# Fitting a helical minibinder to ElaA

The target, the ElaA protein from Lactobacillaceae: MWKIKKFEELTTDELFEILRLRVSIFVVEQERIYQEVDEVDKHAIHIFNWEDGRVIAYARVFKENDVAVFGRVGVKKSLRGNGLANELMEKIFDVLNSEFKNDKVKIIAQTEVQRFYEKWGFTVIGEPYIHEHTPHIDMQLVK

The starting binder, 64 residues long: MEMTPEERRLEKLEKALEVFMEEYDKIQEKFGEKYLNGEMDEEDAEERKEKIEEVFEQVLEVLQ

Structure prediction before any mutation:
């Protein structure tokens, strides 16, 4: 079931499983060396799917300098290709439209997923650059 | 002085993030240069995974 919670509304089990999924995808699977858990987690709205005591899809949405940002967009590897990523994007847009409706929306995307976000109305800003040892591109939502 | 159950839960959540970040930084300090230089072997990768699991064990202790 989909849940949308501020940090202070999370249960201890929910935080644990959120971190477990994020690290499994962005650190272990992607073999990256960077600090995946940061202070943004205390200020973000957490969007996740809770099934059988586990988190199977996740994203976070937060505000930075009057701009709405989301990231940590991921789906459990064994469940990809089943429409969960599209459901997750729908939940992200629900949050953007309800909690950030007057804010510009920007993201920092890995270049290999640029086309996925283009389908959702995002356009490239500027040129690709190396961020945390991986190519990234800034994108903004076209209203 | 006395915290409500909700205040104790929030303190656990915040402490869990703090513990994760502190312990994970040690992992990055140990393996970061090897990774950037392409020098991580299978033993290094296995050790890194074991240390990440240890971080989650510490986080779980804080959250209980």

The site combined a largely hydrophobic helical surface (target F7, L15, F16, L19, V23 and V27) with a loop spanning target E31 to D38. The binder's first helix ran from target F7 to that loop, while its second covered target F16 and also reached the loop.

All structures were computed, and each effect on binding reflects a model's assessment of the interface, not a measurement. Every mutant was built on the running best and compared with it.

## The aromatic center and its flanks

The first mutant combined F20L and Y24E, and predicted binding was reduced. Binder L20 kept target V37 but exchanged V23 for L19. Binder E24 hydrogen-bonded to the target backbone at E36 and V37 instead of Y34, and no longer reached V27. The new polar contacts probably could not compensate for uncovering hydrophobic surface.

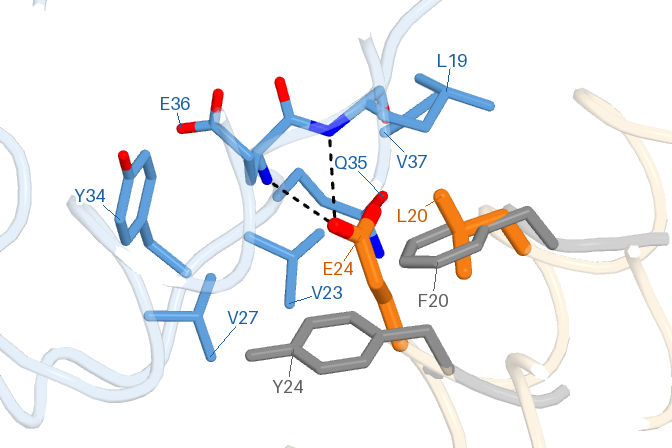
F20L and Y24E near target V23, V27 and V37, with old side chains gray, new ones orange and target residues blue. Throughout, dashed lines are the polar contacts of just the one model drawn; the text goes by what most predictions agree on, which may be fewer bonds.

Together, Y24K, I52F, F56L and L63Q were predicted to impair binding severely. Binder Y24 had covered target V27, F56 had nestled among F16, L19, R20 and V23, and L63 had met T12 and F16, whereas I52 only grazed the target. The mutant could not be placed reliably, so a loss of hydrophobic packing was only an inference.

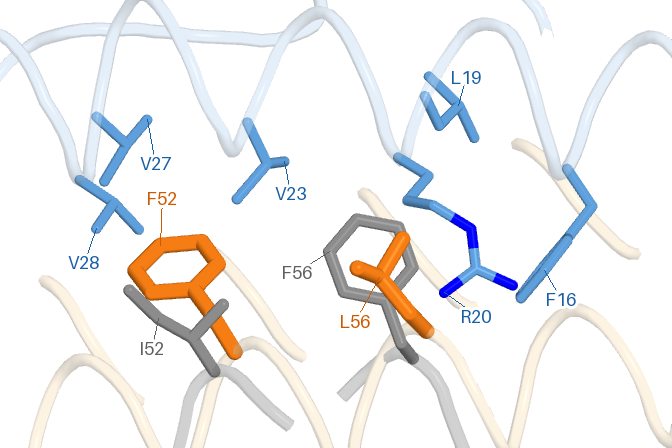
F56L and I52F with target F16, L19, R20, V23, V27 and V28.

Predicted binding fell sharply with K12Q, M21L, L36H and L60M. Binder Q12 and M60 kept their predecessors' partners, and H36 added a hydrogen bond to target H133. However, binder L21 lost target V37 and D38, and neither its backbone nor binder D25 still hydrogen-bonded to target Q35. A poorer fit along the loop may have been responsible.

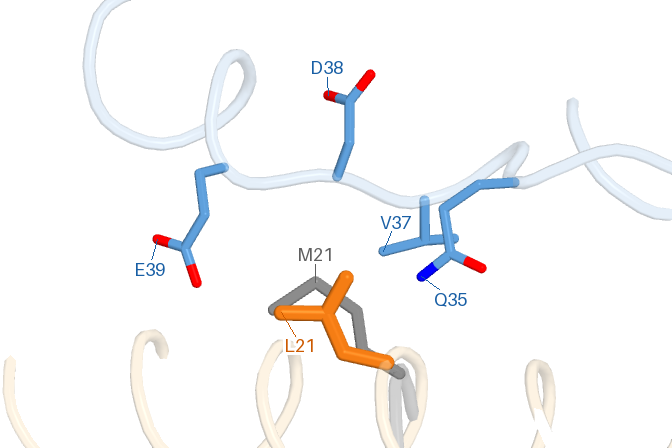
M21L beside target Q35, V37, D38 and E39.

L13I, E14S, R48L and L60H left predicted binding essentially unchanged. Binder I13 retained target F7, T12 and L15, while S14 only brushed F7. Binder L48 stayed against target I33 without arginine's bond to the R32 backbone, and H60 still met target F16. Much of the packing survived, and the starting design remained the running best.

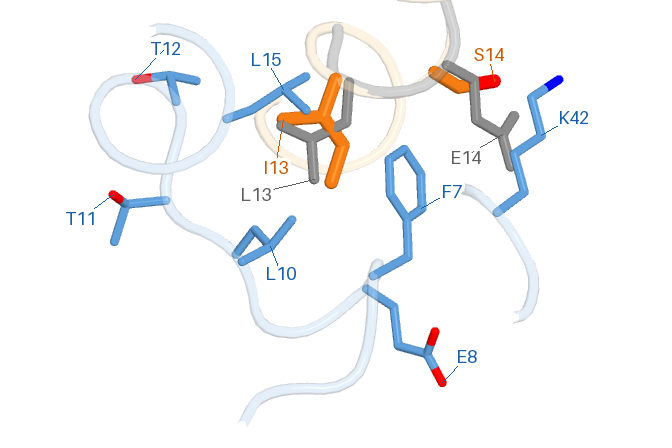
L13I and E14S near target F7, L10, T12 and L15.

The pair Y24A and F56N was expected to hurt greatly. These edits removed the rings that had lain against target V27 and Q35 and the patch around target L19, and no dependable binding arrangement emerged. Tiny alanine and polar asparagine were presumably poor substitutes for such broad nonpolar side chains.

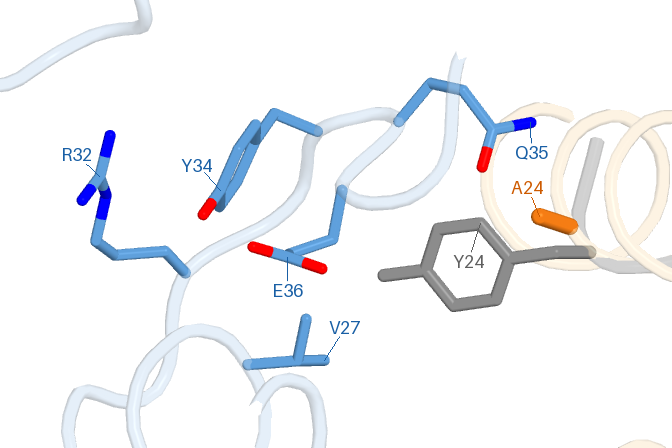
Y24A, laid onto the earlier design's pose, with target V27, Y34 and Q35.

## The F7 patch and the loop

With L13Q, E14K, Y24F and A45W, predicted binding improved. Binder A45 had lacked a steady partner, but the much larger tryptophan reached target E31 and I33. Binder Q13 hydrogen-bonded to the backbone of target F7, a residue that K14 scarcely reached. Binder F24 gave up tyrosine's bond to the target Y34 backbone and lay against V23 and V27. Wider coverage of the loop plausibly contributed, though no edit was isolated. All four were carried into the new running best.

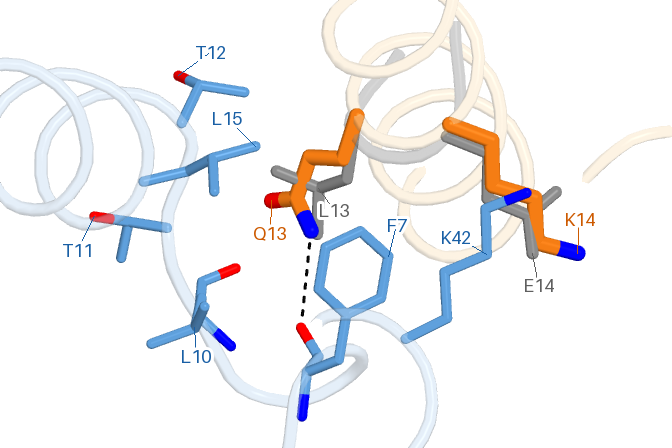
L13Q and E14K beside target F7, L10, T12 and L15.

R9A with M21K was expected to reduce affinity substantially. Binder R9 had hydrogen-bonded to the target backbone at E8 and L10, and binder M21 had rested on target Q35 and V37. Neither replacement held a consistent contact, suggesting that separate anchors had been removed at once.

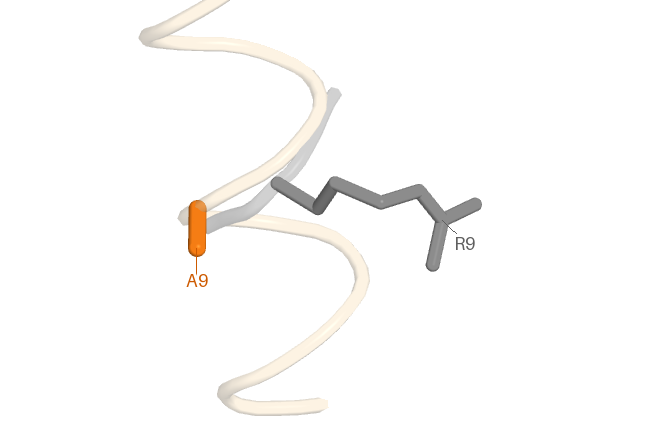
R9A, with the old binder laid onto the new pose and no target residue near enough to draw.

The mutant carrying Q13Y and W45K was predicted to bind far more weakly. Binder Y13 made hydrogen bonds along target L10 to T12, and K45 formed a salt bridge with target E31, but tryptophan's packing against E31 and I33 disappeared. Polar contacts must compete with water, so these may have been worth less than the burial they replaced.

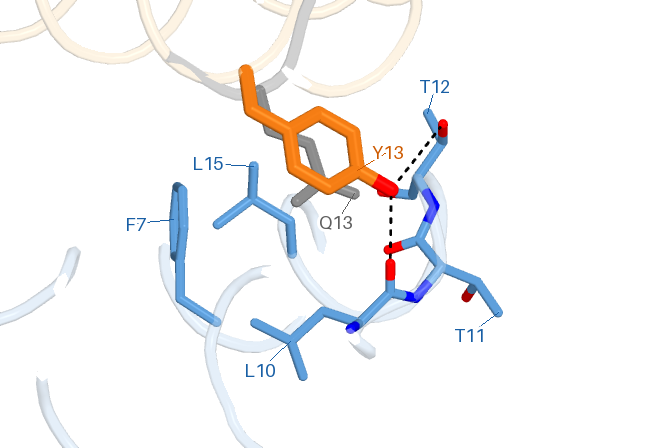
Q13Y with target F7, L10, T11, T12 and L15.

F20Y and L60Y were expected to enhance affinity. Binder position 20 still touched target V23 and V37, and position 60 still touched target F16. Nearby, binder F24 traded target V23 for I33 and Y34. Tyrosine preserved a ring at 20 and supplied one at 60, which may have suited target F16, but the contacts did not clearly explain the gain. Both edits joined the running best.

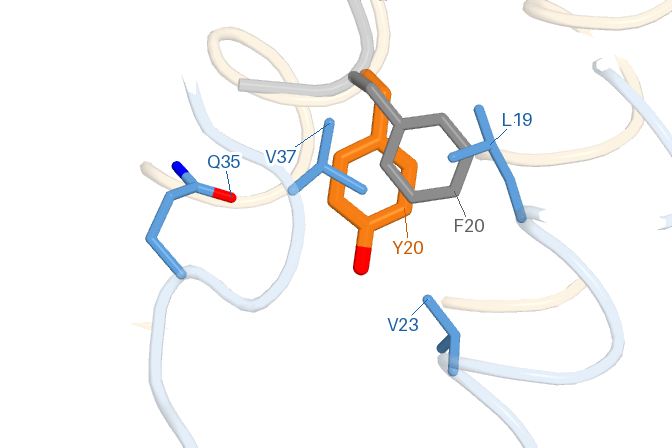
F20Y among target L19, V23, Q35 and V37.

Combining R9I, L17W, M21Y and W45N greatly reduced predicted binding. The model found no convincing placement for this mutant. Binder L17 had fitted among target F7, L15, L19, V37 and K42, where tryptophan may have been too bulky. Losing the binder's R9 hydrogen bonds, flexible M21 or broad W45 ring could equally have mattered.

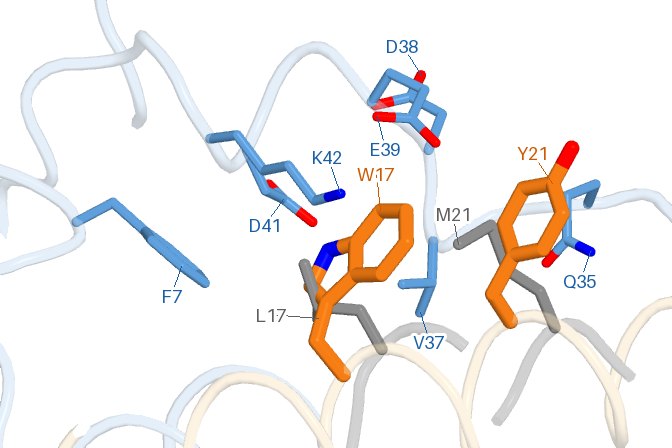
L17W and M21Y near target F7, Q35, V37 and K42.

R9K and L10V were predicted to impair binding. Binder K9 preserved the bonds to the target E8 and L10 backbone but lost T12, while the shorter binder V10 kept target E8 and lost F7. Matching charge and hydrophobicity was apparently insufficient when the side chains had less reach.

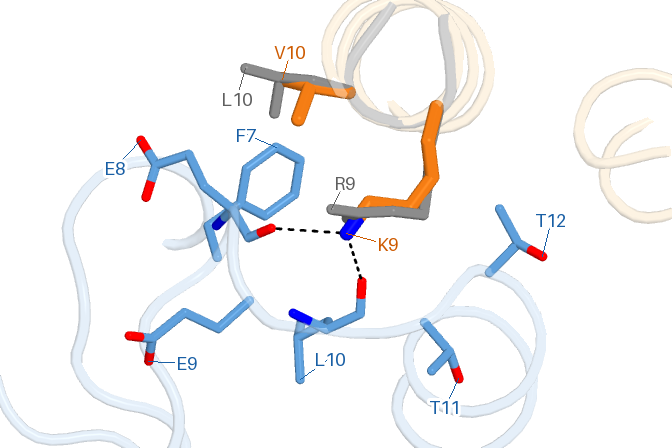
R9K and L10V beside target F7, E8, L10 and T12.

A large drop in predicted binding followed L17W and D25H. Binder L17 had occupied the space beside target L15 and L19, and binder D25 had hydrogen-bonded to target Q35. The new arrangement was uncertain, as with the earlier mutant containing W17. That recurrence pointed toward crowding, although the tryptophan was never tested alone.

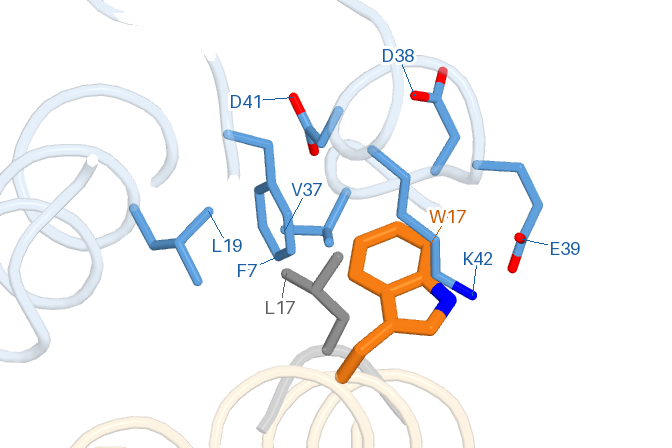
L17W, laid onto the earlier design's pose, with target F7, L19, V37 and K42.

## From the loop to the F16 patch

R48E plus L63D was expected to hurt considerably. In the running best, binder R48 hydrogen-bonded to the target backbone at V27, V28 and R32. Glutamate cannot donate such bonds and only skimmed the surface. Binder D63 kept target T12 but lost F16. Since R48L had been tolerated in an earlier combination, the added negative charges or lost F16 packing seemed likelier causes than the absence of arginine alone.

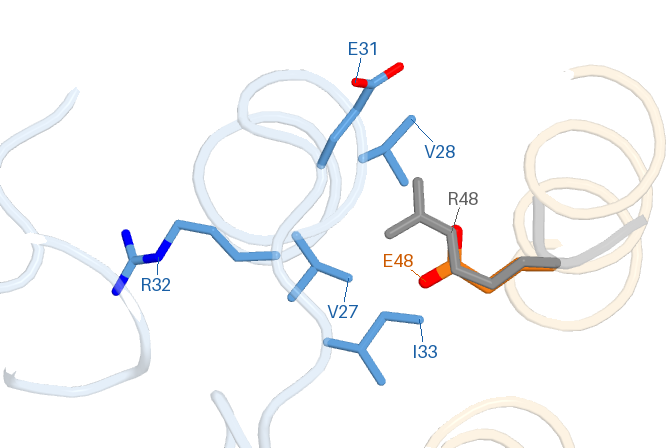
R48E with target V27, V28, E31, R32 and I33.

For M21L with Y35F, predicted binding was much reduced. Binder L21 retained methionine's contacts with target Q35 and V37, and binder F35 kept target I33 and H133 while losing R32. Elsewhere, binder Q13 lost its bond to target F7, L17 left target L19, and F24 left target I33. These scattered changes did not readily explain the size of the effect.

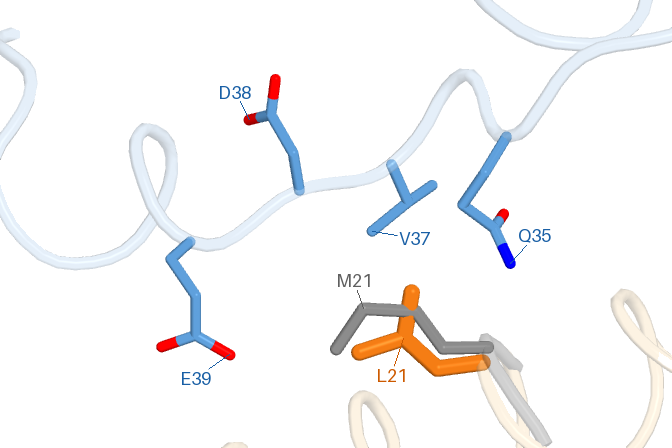
M21L near target Q35, V37, D38 and E39.

The edits L17Y, F24L, D25F and F56M were expected to reduce affinity steeply. They enlarged binder position 17, removed the side chain bonded to target Q35, and replaced the rings facing target V27 and F16. Crowding and lost packing were both plausible, but the modelled complex was too uncertain to distinguish them.

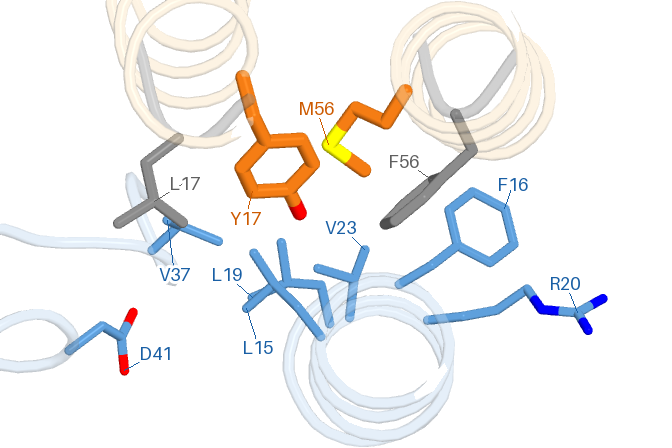
L17Y and F56M, laid onto the earlier design's pose, with target L15, F16, L19 and V23.

D25S and L63S were predicted to impair binding heavily. Binder S25 maintained the hydrogen bond to target Q35, whereas S63 lost target F16 and hardly reached T12. As in the mutant containing D63, binder L17 also lost target L19. Both results suggested a preference for a hydrophobic side chain at 63, though neither isolated it.

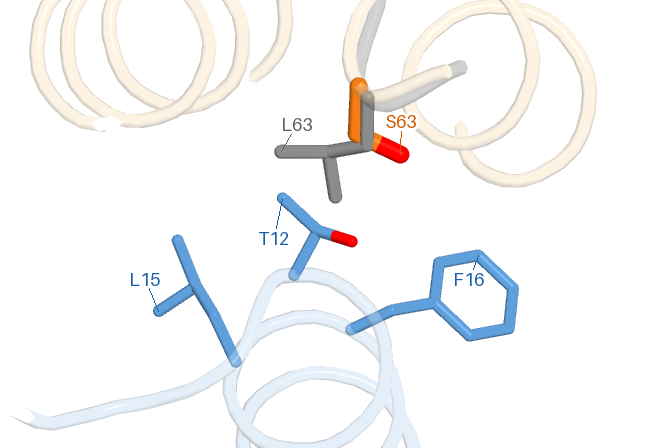
L63S beside target T12, L15 and F16.

## The whole interface

The overall best design carried L13Q, E14K, F20Y, Y24F, A45W and L60Y. Its interface was modelled with confidence, and its predicted binding was far better than that of the start.

Its sequence: MEMTPEERRLEKQKKALEVYMEEFDKIQEKFGEKYLNGEMDEEDWEERKEKIEEVFEQVYEVLQ

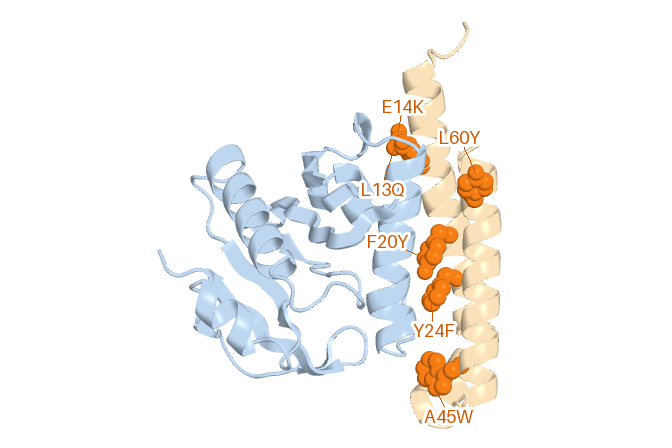
The final complex, with the target pale blue, the binder pale orange and side chains that differ from the start as orange spheres.

The predictions favored a hydrophobic center with aromatic binder residues at 20, 24 and 56, covering target L19, V23, V27 and V37, and a moderately sized leucine at 17. Around it, they favored binder Y60 and L63 against target F16, L10 against target F7, and M21, Y35 and W45 along the target loop. Binder R9, Q13 and R48 supplied hydrogen bonds to the target backbone, and D25 to target Q35, although positions 13, 14, 48 and 60 tolerated some variation.

Because edits always came in groups, these preferences remained inferences. The predictions argued against shrinking the central rings, placing a bulky aromatic at 17, replacing R9, M21 or W45, and making 63 polar. Extra hydrogen bonds or salt bridges did not rescue predicted binding in mutants that gave up key hydrophobic packing.